The target is Ribosomal protein L7/L12 C-terminal domain-containing protein from Corynebacterium.

Target sequence: MKFIYGFATLCFLLTAVTYYMGGRWGWGTAILILGIGTAILTYVEFKKPPRVEFTASVANSIPDDTKVEVARLKRDGDTVSATRCLREAVPGLSLPDAKDAVERFF

Starting nanobody, numbered sequentially like the target: QVQLQESGGGLVQAGGSLRLSCAASGYTYSILAYGWYRQAPGKEREFVAAIFSDGDTHYADSVKGRFTISRDNAKNTVYLQMNSLKPEDTAVYYCAAYDDYDGLTVYWGQGTQVTVSS

Structure prediction before any mutation:
Amino acid sequence: MKFIYGFATLCFLLTAVTYYMGGRWGWGTAILILGIGTAILTYVEFKKPPRVEFTASVANSIPDDTKVEVARLKRDGDTVSATRCLREAVPGLSLPDAKDAVERFF
Amino acid sequence: QVQLQESGGGLVQAGGSLRLSCAASGYTYSILAYGWYRQAPGKEREFVAAIFSDGDTHYADSVKGRFTISRDNAKNTVYLQMNSLKPEDTAVYYCAAYDDYDGLTVYWGQGTQVTVSS
């Protein structure tokens, strides 16, 4: 996926250069805009954190005092804080997955 | 940065009702949830209610059935409708906003006093 966006960016930029060298500046400008668009998509894809699912292995990696705090927050009804606490302990855990984990396992 | 301003507090007799408002300003587009917390004199801050961006609500057991949290996304405002108020509900009520921009930030308001007389 990321490789494809990088390749497309290079192709658009090279094609824009050939159109500019040929004096077809309208087409060169249009293709340059596409190249900028694909470059932005490439940057966004590279900055995305990897998604993490809440598995038994992930649950075992969480410190016991963190598990106690999440359980306490859930017991108090503060599911928002419990979800945030769990997401702090498990980088990359999505909000829906963290909320589900709090509801089901704590 | 997000700023929160609570309003609607005051003095009310037991059995009465009060509606708190919390207006959010600043960069509010990444707020996942709002919460209400309260702190009585000499006690620790306790959870009251929260509402997620999907509309899911959560309440402390002490307020279930009496308090209702809601939000108006167009106004970036969260509300707490408090019915059947009791003297033990007397506290400073704080609004909190949970921002997902960096994933971990909580913003707090200044608080509004609610006093329930018997």

All structures and binding effects described here were predicted by computation, and none was measured in an experiment.

## Variant 1: position 52

Swapping the nanobody's Phe52 to Tyr, in CDR2, reduced predicted binding. Phe52 had rested against the target's Thr79, Val80 and Lys99, but the variant could not be placed reliably. Tyrosine adds only a hydroxyl, which may have been awkward to bury there. The starting design remained the incumbent, the best so far.

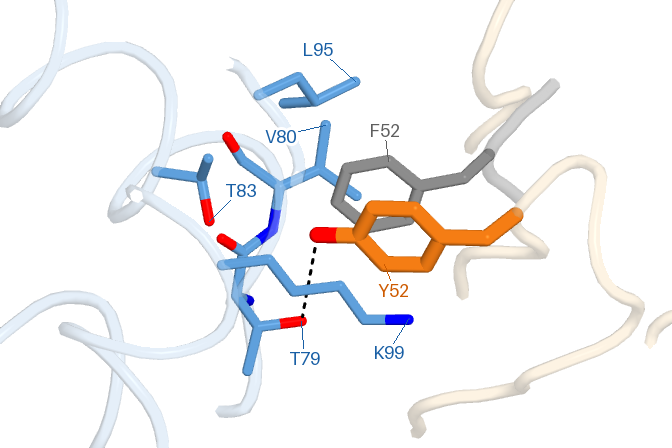
Phe52 to Tyr near target Thr79, Val80, Leu95 and Lys99, with the old side chain gray, the new one orange and target residues blue. Dashes in these pictures mark polar contacts in a single prediction; the text goes by what most predictions agree on, which may be fewer bonds.

## Variant 2: positions 32 and 56

Leu32 to Phe in CDR1, together with Asp56 to Tyr in CDR2, ranked lower. Leu32 had touched target Leu95, and Asp56 had formed a salt bridge with target Lys99. Tyrosine cannot supply that charge, a plausible cost, but without a dependable pose neither swap could be singled out.

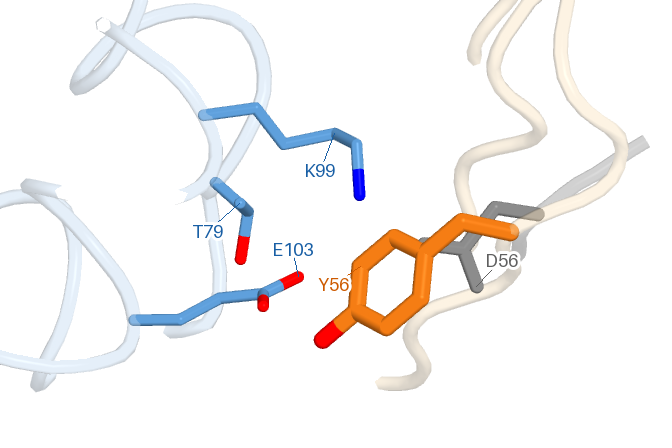
Asp56 to Tyr beside target Thr79, Lys99 and Glu103.

## Variant 3: positions 32 and 50

With Leu32 to Asn and, in CDR2, Ala50 to Leu, predicted affinity was lower. The binding arrangement became uncertain. Polar asparagine may have suited target Leu95 poorly, or leucine may have crowded target Val80, where the small alanine had fitted.

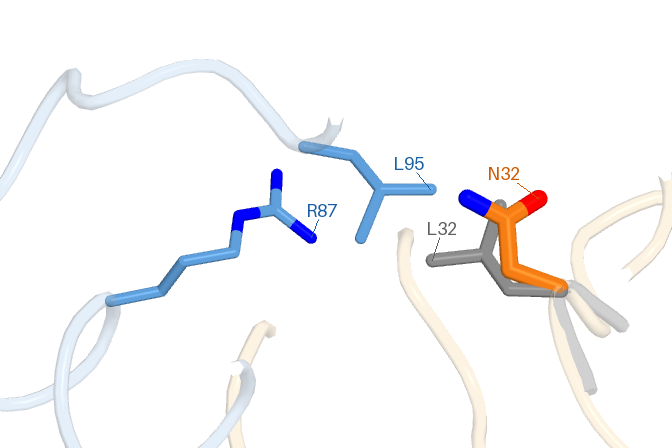
Leu32 to Asn near target Arg87 and Leu95, with the variant laid onto the earlier design's pose.

## Variant 4: position 98

Tyr98 to Pro, in CDR3, left predicted binding essentially unchanged. Tyrosine had lain against target Val80 and Arg84, whereas proline reached only Val80. Ala33 and Ala50 also lost Val80, but Leu32 gained target Pro96 and the Asp100 backbone hydrogen-bonded to target Arg87. These shifts may have cancelled out, and the incumbent stayed.

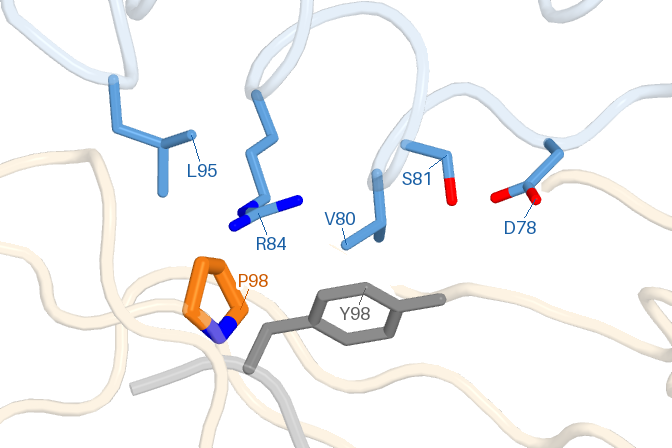
Tyr98 to Pro among target Val80, Ser81 and Arg84.

## Variant 5: positions 32 and 104

Leu32 to Tyr, paired with Leu104 to Phe in CDR3, improved predicted binding. Tyr32 kept the contact with target Leu95. Phe104 still lay against target Glu88 and added a backbone hydrogen bond to target Arg84. Since any residue has a backbone, that bond suggested a shift in how the loop sat. The broad rings may also have covered more surface, though their contributions were not separated. This variant became the incumbent.

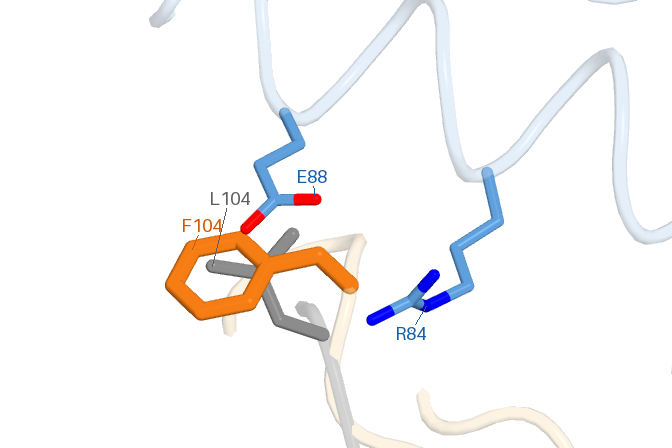
Leu104 to Phe beside target Arg84 and Glu88.

## Variant 6: positions 32, 33, 52 and 104

The combination of Tyr32 to Leu, Ala33 to Tyr, Phe52 to Asp and Phe104 to Tyr ranked far lower. No trustworthy pose emerged. Both Ala33, in CDR1, and Phe52 had touched target Val80, so bulk at the first or charge at the second could have disrupted that nonpolar patch.

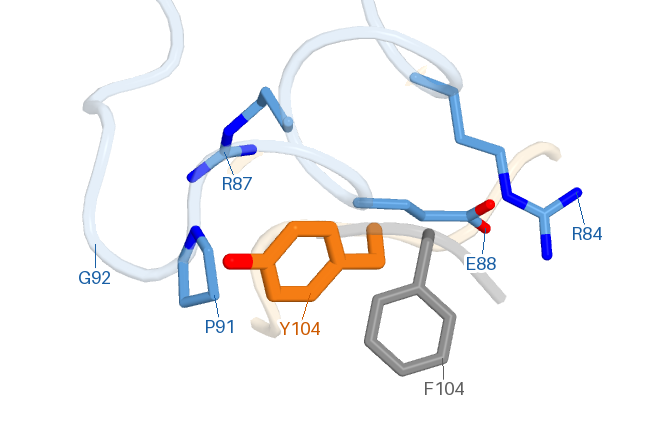
Phe104 to Tyr near target Arg84, Arg87 and Glu88.

## Variant 7: position 100

Lengthening Asp100 to Glu, in CDR3, raised predicted affinity. Both acids formed a salt bridge with target Arg87. With glutamate, Phe52 also reached target Leu95, and Asp56 no longer sat close to the like-charged target Glu103. The extra methylene perhaps let the nanobody settle better while keeping its charge pair. The swap was carried forward.

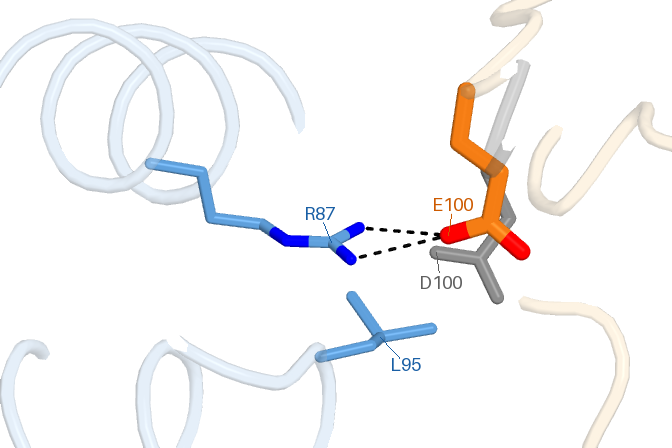
Asp100 to Glu with target Arg87 and Leu95.

## Variant 8: positions 32, 53, 104 and 105

Tyr32 to Leu, Ser53 to Trp, Phe104 to Leu and Thr105 to Ser together reduced predicted binding sharply. Trp53, in CDR2, found new contacts with target Leu95, Pro96 and Lys99, while CDR3 position 105 stayed uninvolved. However, Phe52 lost Leu95, Tyr98 lost a hydrogen bond the incumbent made to target Ser81, and Asp56 again neared target Glu103. The tryptophan may have displaced its neighbours, but undoing both earlier aromatic swaps could also have been responsible.

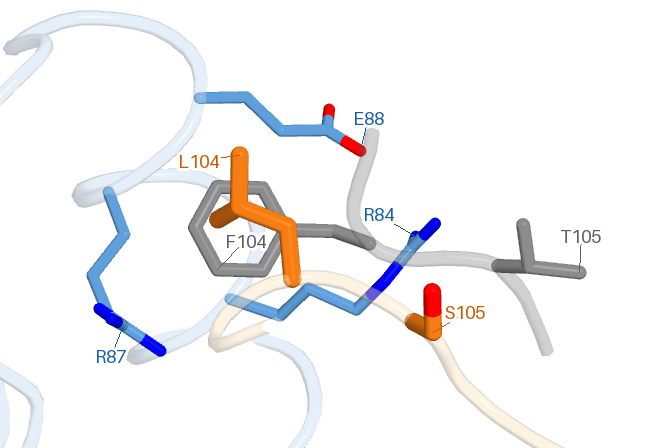
Phe104 to Leu and Thr105 to Ser near target Arg84, Arg87 and Glu88.

## Variant 9: position 52

On its own, Phe52 to Leu was expected to hurt binding. Leucine retained target Val80 and Lys99 but missed Thr79 and Leu95, and Asp56 moved close to target Glu103. Being hydrophobic was apparently not enough, and the ring's breadth seemed to matter.

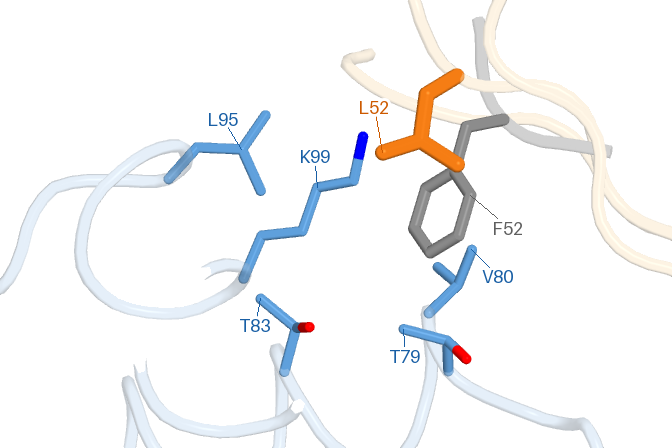
Phe52 to Leu among target Thr79, Val80, Leu95 and Lys99.

## Variant 10: positions 31 and 98

Predicted affinity was much lower with Ile31 to Thr and Tyr98 to Phe. The variant had no reliable placement. Phenylalanine lacks the hydroxyl with which Tyr98 could bond to target Ser81, while Ile31, in CDR1, had made no lasting target contact. This pair alone could not show which change mattered.

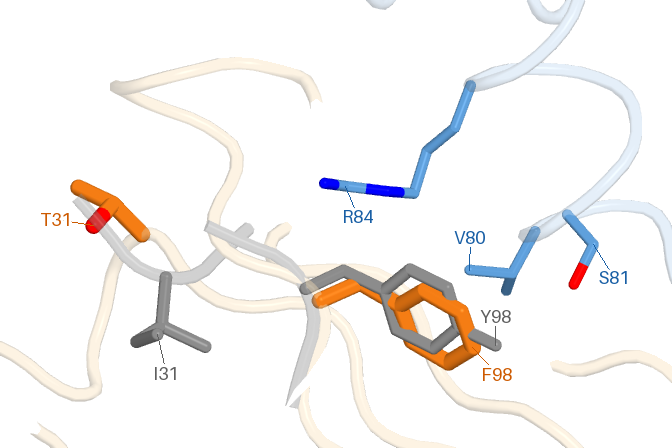
Tyr98 to Phe and Ile31 to Thr, with target Val80, Ser81 and Arg84.

## Variant 11: position 98

Tyr98 to Phe alone ranked about level with the incumbent, which stayed. The ring still lay against target Val80 and Arg84, and the lost hydrogen bond to Ser81 appeared dispensable. That pointed to Ile31 to Thr, alone or in combination, as the previous variant's problem. Ile31 may have supported the shape of CDR1.

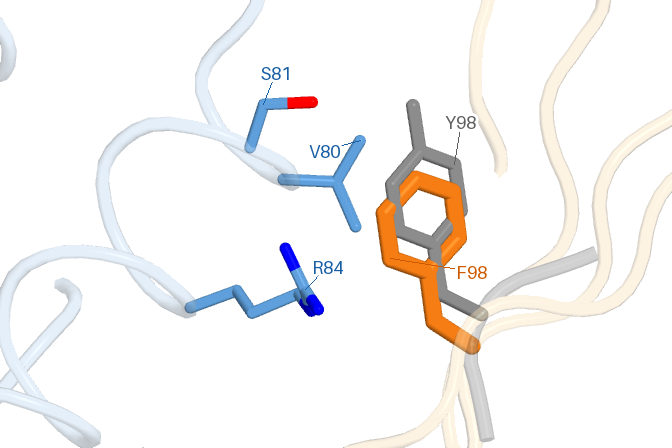
Tyr98 to Phe beside target Val80, Ser81 and Arg84.

## Variant 12: positions 59 and 98

Tyr59 to Thr in CDR2, combined with Tyr98 to Ile, ranked much lower. Tyr59 had only grazed target Gly77, and the variant's pose was too uncertain to interpret. Branched isoleucine might have fitted badly against target Val80 and Arg84, but losing the ring was an incomplete explanation, since proline had been tolerated earlier.

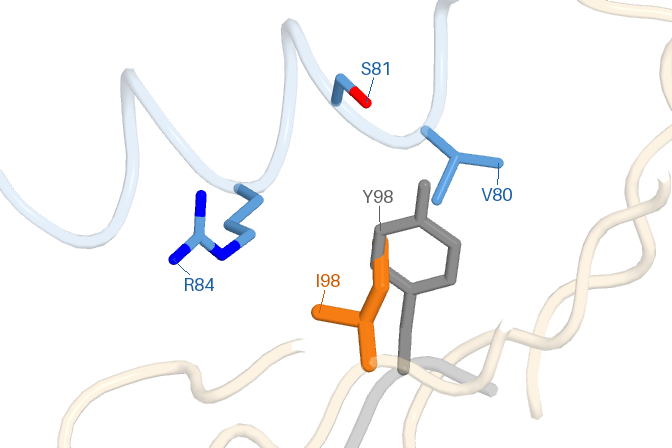
Tyr98 to Ile near target Val80, Ser81 and Arg84.

## Variant 13: positions 32, 52, 54 and 56

Swapping Tyr32 to His, Phe52 to Tyr, Asp54 to Gln and Asp56 to Glu caused a large drop in predicted binding. His32 still touched target Leu95, but Tyr52 lacked the contacts with Leu95 and Thr79. Neutral Gln54, in CDR2, gave up a salt bridge to target Lys99. Glu56 kept its own bridge but approached target Glu103. Several costs probably accumulated.

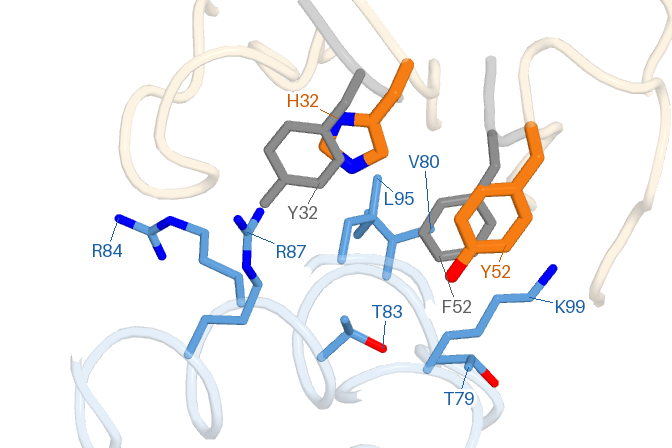
Phe52 to Tyr and Tyr32 to His near target Thr79, Val80, Leu95 and Lys99.

## Variant 14: positions 54 and 59

Asp54 to Asn with Tyr59 to Leu lowered predicted affinity. Asparagine resembles aspartate in shape but is uncharged, and the salt bridge to target Lys99 dwindled to a marginal contact. Leu59 lost only a faint touch on target Gly77. The missing charge was the likelier cause, although it was not tested alone.

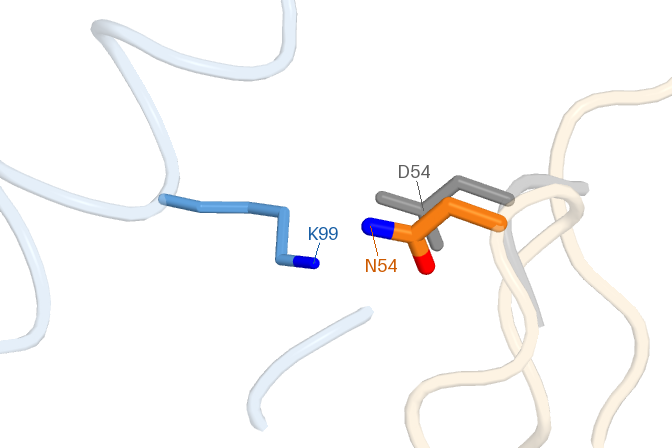
Asp54 to Asn beside target Lys99.

## Variant 15: positions 50, 53, 98 and 105

Together, Ala50 to Ser, Ser53 to Asp, Tyr98 to Phe and Thr105 to Asn were expected to help binding. Ser50 stayed against target Val80, Asp53 brushed target Leu95, Phe98 kept target Val80 and Arg84, and Asn105 had no persistent partner. These contacts did not explain the gain. Phe98 alone had been neutral, suggesting that the other swaps or the combination mattered. All four entered the new incumbent.

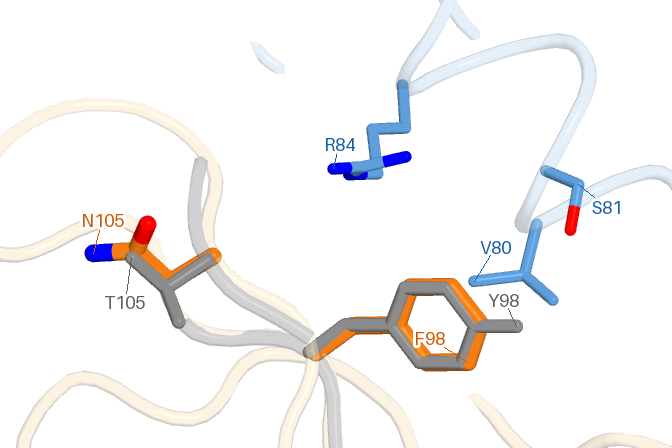
Tyr98 to Phe and Thr105 to Asn, with target Val80, Ser81 and Arg84.

## Variant 16: position 52

Predicted binding fell when Phe52 was swapped to Val. Where the ring had spanned target Thr79, Val80, Leu95 and Lys99, valine scarcely reached Val80. Ser50 lost Val80 too, and a new contact between Glu100 and target Leu95 apparently did not compensate.

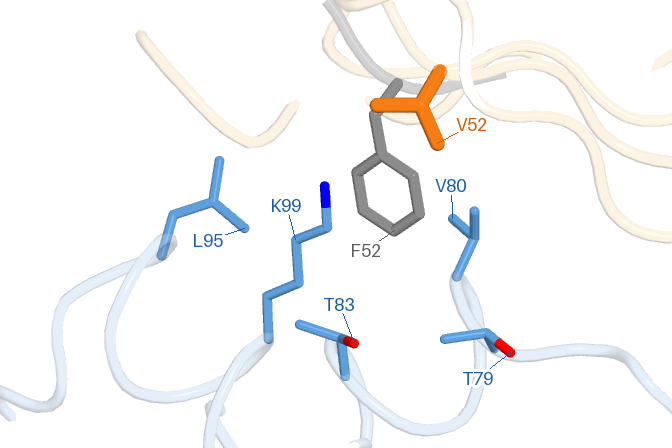
Phe52 to Val among target Thr79, Val80, Leu95 and Lys99.

## Variant 17: positions 52 and 100

A variant carrying Phe52 to Glu and Glu100 to Gln ranked lower. Glu52 gained a salt bridge to target Lys99 and kept Val80, but lost Thr79 and Leu95. Gln100 replaced the salt bridge to target Arg87 with a backbone hydrogen bond. The new charge pair seemingly could not repay the loss of both the ring and the old pair.

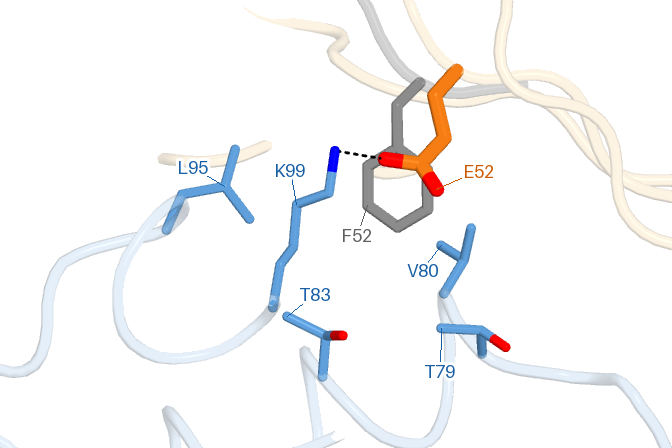
Phe52 to Glu near target Thr79, Val80, Leu95 and Lys99.

## Variant 18: position 106

Val106 to Leu, in CDR3, greatly reduced predicted binding. Both residues touched target Arg84, but with leucine Glu100 lost its salt bridge to target Arg87, Phe104 left target Glu88, and Phe52 left target Leu95. Glu100 and Phe104 met Leu95 instead, suggesting that the longer side chain had shifted CDR3 across the surface.

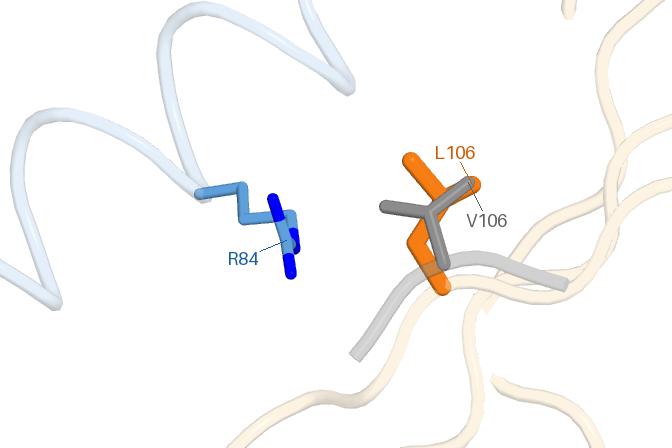
Val106 to Leu beside target Arg84.

## The final design

Variant 15 was the best overall. It ranked far higher than the start, with a moderately confident predicted interface. It carried Leu32 to Tyr, Ala50 to Ser, Ser53 to Asp, Tyr98 to Phe, Asp100 to Glu, Leu104 to Phe and Thr105 to Asn.

Final sequence: QVQLQESGGGLVQAGGSLRLSCAASGYTYSIYAYGWYRQAPGKEREFVASIFDDGDTHYADSVKGRFTISRDNAKNTVYLQMNSLKPEDTAVYYCAAFDEYDGFNVYWGQGTQVTVSS

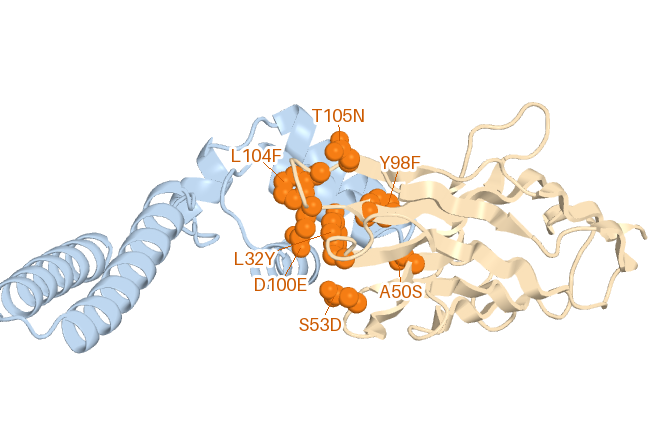
The whole final complex, with the target pale blue, the nanobody pale orange and side chains that differ from the start as orange spheres.

## What this target wants

The predictions favored nonpolar cover over the target's helical Val80 and Leu95. Phe52 spanned both and outranked tyrosine, leucine and valine in single swaps. Small residues at nanobody positions 33 and 50 adjoined Val80, while position 98 accepted tyrosine or phenylalanine. Tyr32 against target Leu95 and Phe104 along target Arg84, Arg87 and Glu88 were favored as a pair. Framework Tyr37 and Phe47, never varied, met the target's loop at Asp78.

Around that patch, the predictions favored acids facing the target's positive charges: Asp54 and Asp56 at Lys99, preferably clear of Glu103, and glutamate over aspartate at position 100 for Arg87.

They argued against replacing Phe52 or lengthening Val106 to leucine. With less certainty, because those swaps came in groups, they also disfavored neutralizing the acids, adding bulk beside Val80 and changing Ile31 to Thr.